Scientist: The target is a bacterial DUF4258 domain-containing protein.

Target sequence: MSREIDGKTDSGRAGTARSKSMNLPLPDDPLSFIQECVRSRRMFWTYHVNMRMDRRSIARRTILDAVESYAIIESYPDDKYLPSYLVWMTLDGEFIHALFAVDVADRTVRVVTAYRPQPLEWTPDMKRRNPR

Starting minibinder: SLKEEALKKSEDLLKDIAKEEGQDFEDYKLLDFSRKGRKFKVTFIDKKAGDIVTIYLNLPPGDDERNIEIEGFQILEAPF

Colleague: All structures and effects here come from comparing computed predictions, not from measurement.

Scientist: Does E77G in the binder leave binding intact?

Colleague: No, it is predicted to impair binding. Loop residue E77 rests against the target's R41 and forms a salt bridge with it. Glycine offers neither charge nor side chain, which may be why the mutant has no reliable pose.

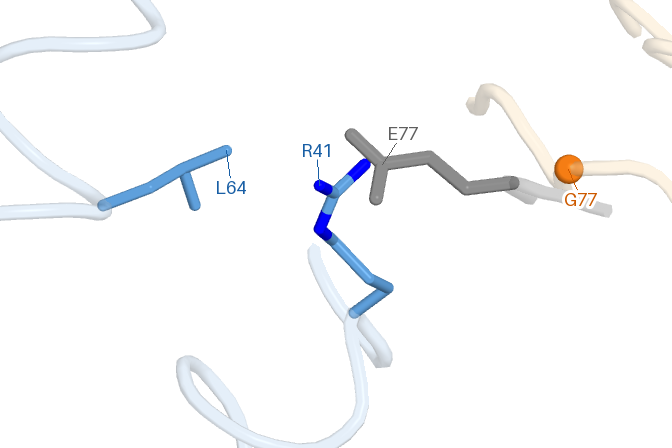
E77G near target R41 and L64, with the old side chain gray, the new one orange and target residues blue. Each close-up shows one of several predicted models, with close polar atoms joined by dashes; some don't hold up in repeat predictions, and the text doesn't count them.

Scientist: What's the likely effect of F73A with Q74M?

Colleague: Likely a large loss in binding. In binder strand 4, F73 pairs its backbone with target W45 and contacts W45, N50 and R60, while Q74 lies against target F44. The mutant cannot be placed with confidence, and either mutation could be responsible.

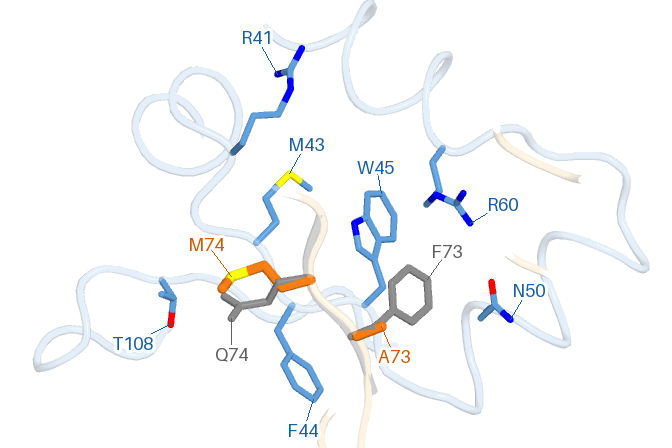
F73A and Q74M overlaid on the earlier pose, near target F44, W45, N50 and R60.

Scientist: Does Y28M with F73A leave affinity intact?

Colleague: No, predicted affinity drops sharply, and the pose is uncertain. Y28, in strand 1, has no lasting target contact. Losing the F73 ring is the shared suspect, though it is not isolated.

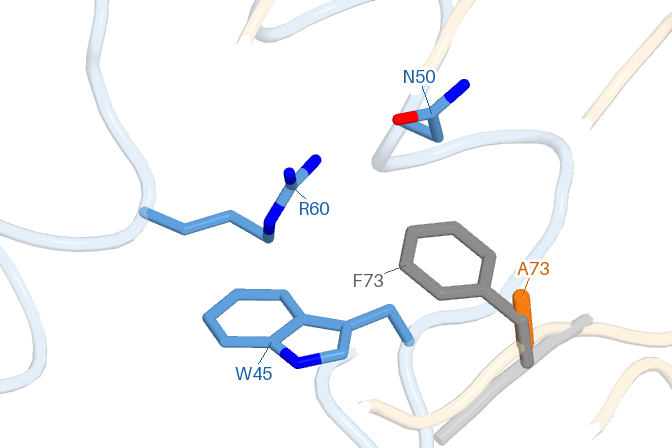
F73A overlaid on the earlier pose, beside target W45, N50 and R60.

Scientist: Is E20K with E77L a gain or a loss?

Colleague: A large predicted loss, with no dependable pose. E20, in helix 1, lies against target R60, forms a salt bridge with it and hydrogen-bonds to its backbone. Lysine reverses that charge, and leucine removes the partner of target R41. Both plausibly suit these arginines poorly.

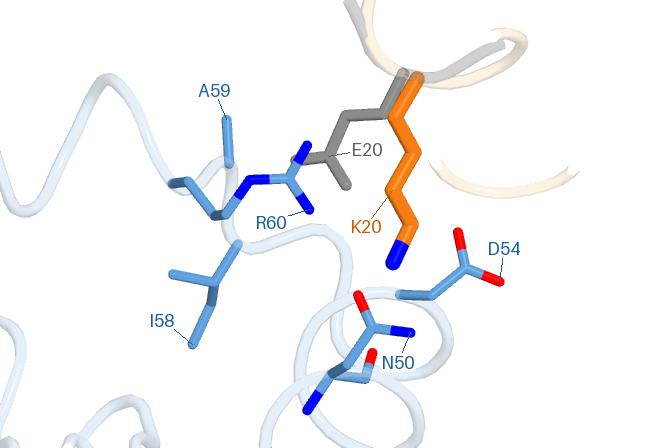
E20K overlaid on the earlier pose, near target D54, I58, A59 and R60.

Scientist: Does E71R with E77D leave binding intact?

Colleague: No, modelled binding weakens. E71, in strand 4, pairs its backbone with target Y47. Arginine could keep that bond but reverses the charge, while the shorter aspartate at 77 may struggle to reach target R41. Without a trustworthy pose, both explanations are guesses.

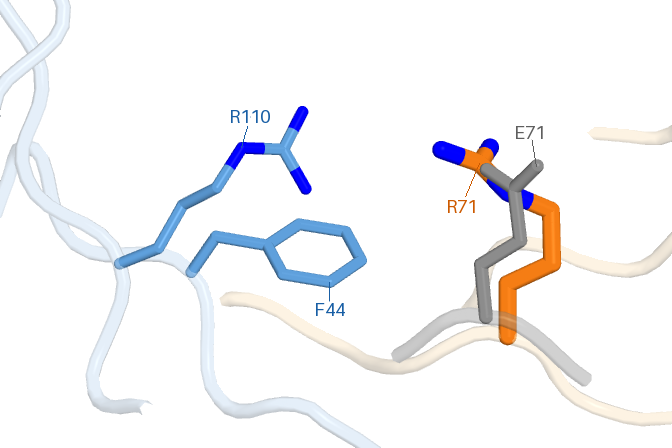
E71R with target F44 and R110.

Scientist: What's the likely effect of E20N with A49S?

Colleague: Likely a gain, and this mutant replaces the starting design as the incumbent. N20 keeps the hydrogen bond to the backbone of target R60 but gives up the salt bridge and packing. Binder I75 now meets R60, and binder L13 meets target Y47. Loop position 49 has no stable contact before or after. The interface may settle better around the smaller, neutral asparagine, but the credit belongs to the pair.

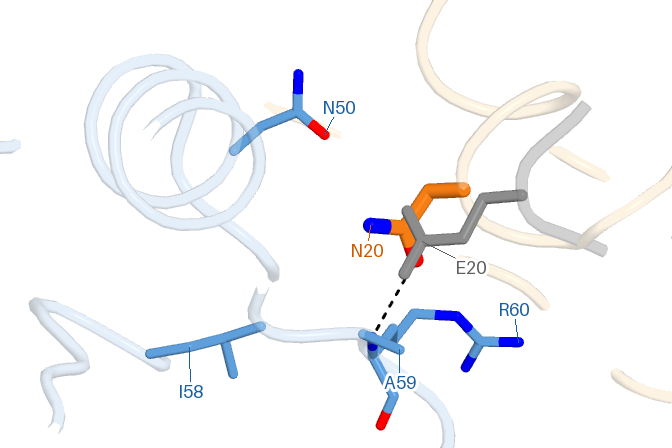
E20N with target N50, I58, A59 and R60.

Scientist: Does I55V with F73A preserve the new incumbent's affinity?

Colleague: No, computed affinity falls steeply, and no clear pose emerges. I55, in strand 3, makes no consistent target contact, while alanine removes the ring lying against target W45 and N50. Lost packing, at the interface or within the binder, could explain it.

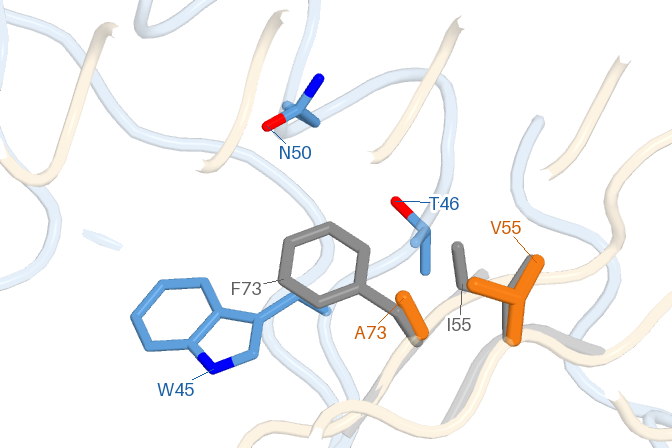
F73A and I55V overlaid on the earlier pose, with target W45, T46 and N50.

Scientist: Is D16V with F73A a gain or a loss, in your view?

Colleague: A large predicted gain, so both mutations join the incumbent. In helix 1, D16 only grazes target N50 and M51, whereas V16 nestles against M51 and D54. A73 loses the ring's packing but keeps the backbone bond to target W45. Binder L13 shifts from target Y47 to N50, and binder Q74 leaves target F44.

Valine plausibly suits the methionine and removes a negative charge near D54. Since the other F73A mutants fare badly, the effect of alanine seems to depend on what accompanies it.

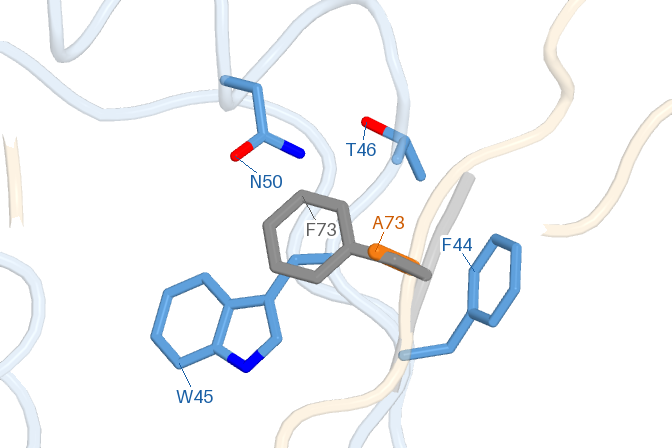
F73A with target F44, W45, T46 and N50.

Scientist: Does K47I leave binding intact?

Colleague: No, it is expected to impair binding severely, and the pose becomes unreliable. This binder loop lysine has no steady hold on the target, so contacts don't explain the result.

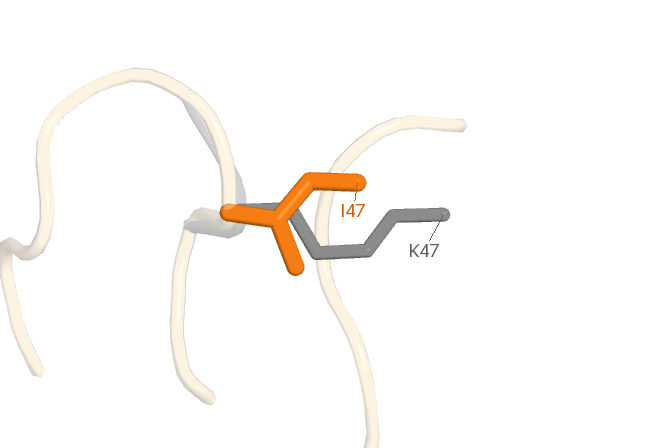
K47I overlaid on the earlier pose, with no target residue close enough to draw.

Scientist: What's the likely effect of T43S?

Colleague: Likely a large loss, again without a convincing pose. Binder T43, in strand 2, has no persistent target contact. Threonine favors strands more than serine does, so the fold may suffer, but that is conjecture.

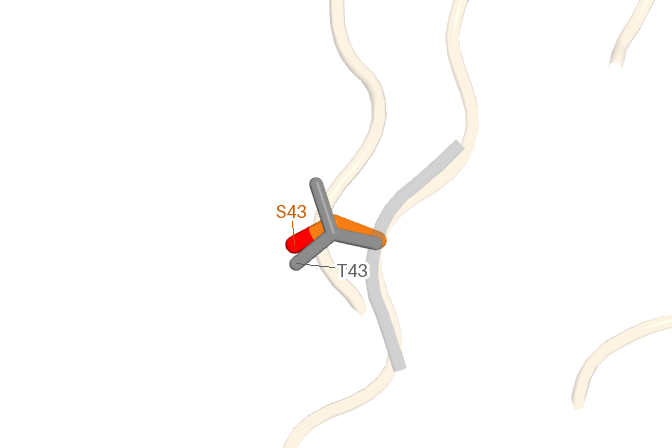
T43S overlaid on the earlier pose, with no target residue in drawing range.

Scientist: Does D24K leave affinity intact?

Colleague: Predicted affinity actually increases, and D24K is carried forward. Neither residue at this loop position engages the target steadily. The charge reverses, but no direct contact accounts for the gain.

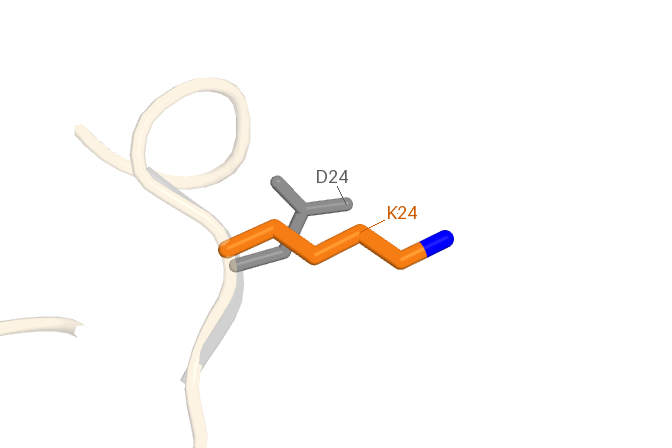
D24K with the earlier binder overlaid on the mutant's pose and no target residue near enough to draw.

Scientist: Is E71I with G72V a gain or a loss?

Colleague: A large loss in modelled binding. In strand 4, G72 only brushes the target, whereas V72 presses against its F44, W45, T46 and R110. Binder L13, I17 and Q74 also gain contacts with target Y47, N50 and F44, respectively. But position 71 loses its backbone bond to Y47 and now just skims the surface, and binder N20 loses its bond to target R60. The added bulk may disturb the strand pairing, at a cost that extra packing cannot repay.

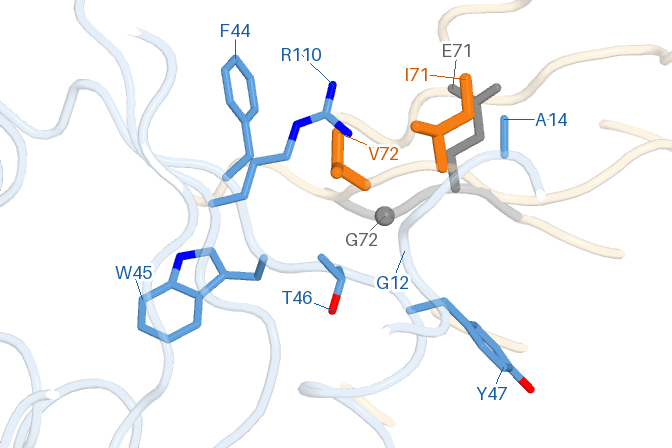
G72V and E71I with target F44, W45, T46, Y47 and R110.

Scientist: Does Y56R with E71K leave binding intact?

Colleague: No, predicted binding is much weaker, with the placement in doubt. Y56, in strand 3, lies against target F44, and E71 pairs with target Y47. Losing an aromatic partner while adding positive charge near target R13 and R110 may be unfavorable.

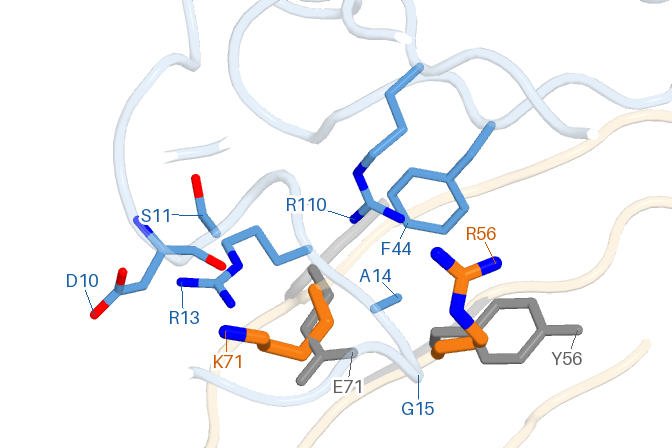
E71K and Y56R overlaid on the earlier pose, near target R13, F44 and R110.

Scientist: What's the likely effect of V16Q?

Colleague: Likely a large loss. The incumbent's V16 sits against target N50, M51 and D54, and with glutamine there is no secure pose. This single mutation suggests that the patch prefers a compact nonpolar side chain to a longer polar one.

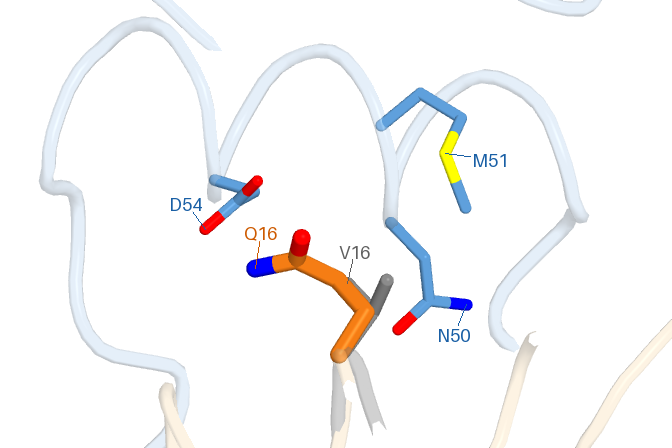
V16Q overlaid on the earlier pose, beside target N50, M51 and D54.

Scientist: Does A73L with E77Y leave affinity intact?

Colleague: No, expected affinity drops greatly. L73 keeps the backbone bond and adds packing against target W45 and N50, while binder L13 loses N50. In the incumbent, E77 forms salt bridges with target R41, R60 and R61; tyrosine instead leans on R61 and L64. The lost charge pairing may outweigh the new packing.

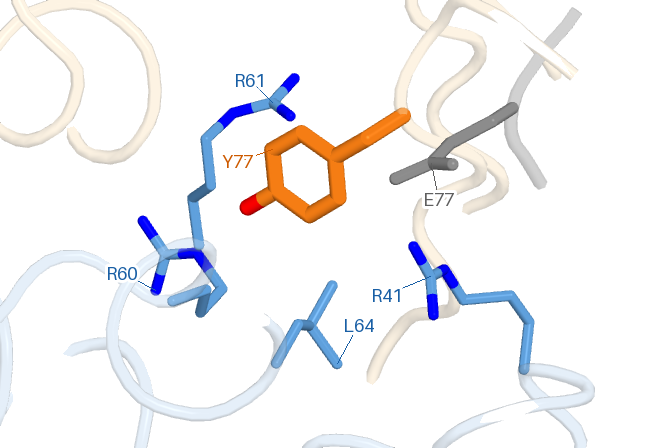
E77Y with target R41, R60, R61 and L64.

Scientist: Is V16I a gain or a loss?

Colleague: Seemingly neither; the prediction is a wash, so valine stays. Isoleucine keeps contact with target M51 and D54, though not N50. Its similar branched, nonpolar shape probably does the same job.

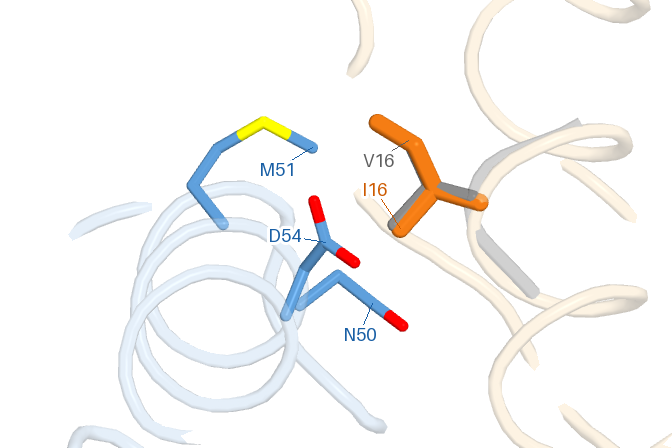
V16I with target N50, M51 and D54.

Scientist: Does A73Y with E77Y leave binding intact?

Colleague: No, it is predicted to impair binding badly. Y73 retains the backbone bond, fits against target W45, N50 and R60, and hydrogen-bonds to N50 and R60. Binder L13 gains contact with target Y47, and binder I17 and N20 gain a backbone hydrogen bond and packing, respectively, with R60. Yet Y77 trades the salt bridges for contact with target L64. That loss is common to both E77Y mutants, although neither separates it from a larger residue at 73.

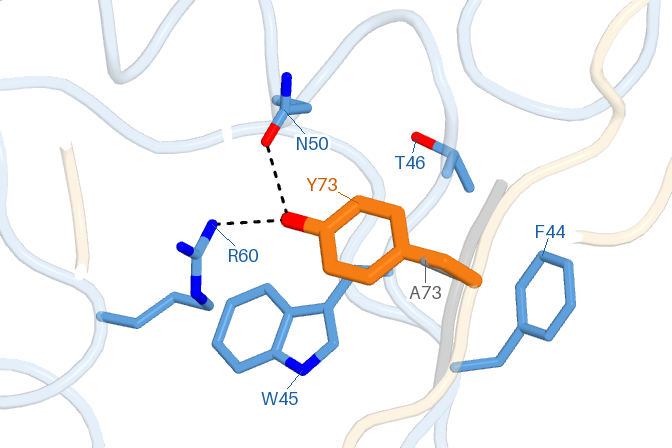
A73Y with target F44, W45, T46, N50 and R60.

Scientist: Which design is best overall?

Colleague: The incumbent carrying D16V, E20N, D24K, A49S and F73A. It has a confidently modelled interface and is predicted to bind far better than the start.

Final sequence: SLKEEALKKSEDLLKVIAKNEGQKFEDYKLLDFSRKGRKFKVTFIDKKSGDIVTIYLNLPPGDDERNIEIEGAQILEAPF

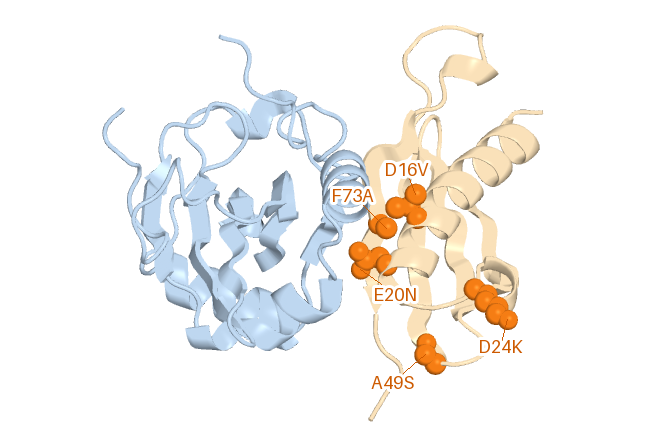
The whole final complex, with the target pale blue, the binder pale orange and side chains that differ from the start as orange spheres.

Scientist: What does this target want from a binder?

Colleague: The predictions favor strand pairing from binder E71 and A73 to target Y47 and W45, flanked by binder Y56 on target F44, I70 on Y47 and I75 on R60. Alanine suffices at 73 when V16 is present.

In helix 1, they favor valine or isoleucine at 16, against target M51 and D54. Nearby, binder L13 meets target N50, and binder N20 hydrogen-bonds to the target backbone at I58 and R60. Opposite charges complete the interface: binder K19 with target D54, E21 with R60, and E77 with R41, R60 and R61.

They disfavor glutamine at 16, replacing glutamate at 77, and bulk at 71 and 72 that costs backbone pairing. They also favor keeping binder T43 and K47, even though neither holds the target directly.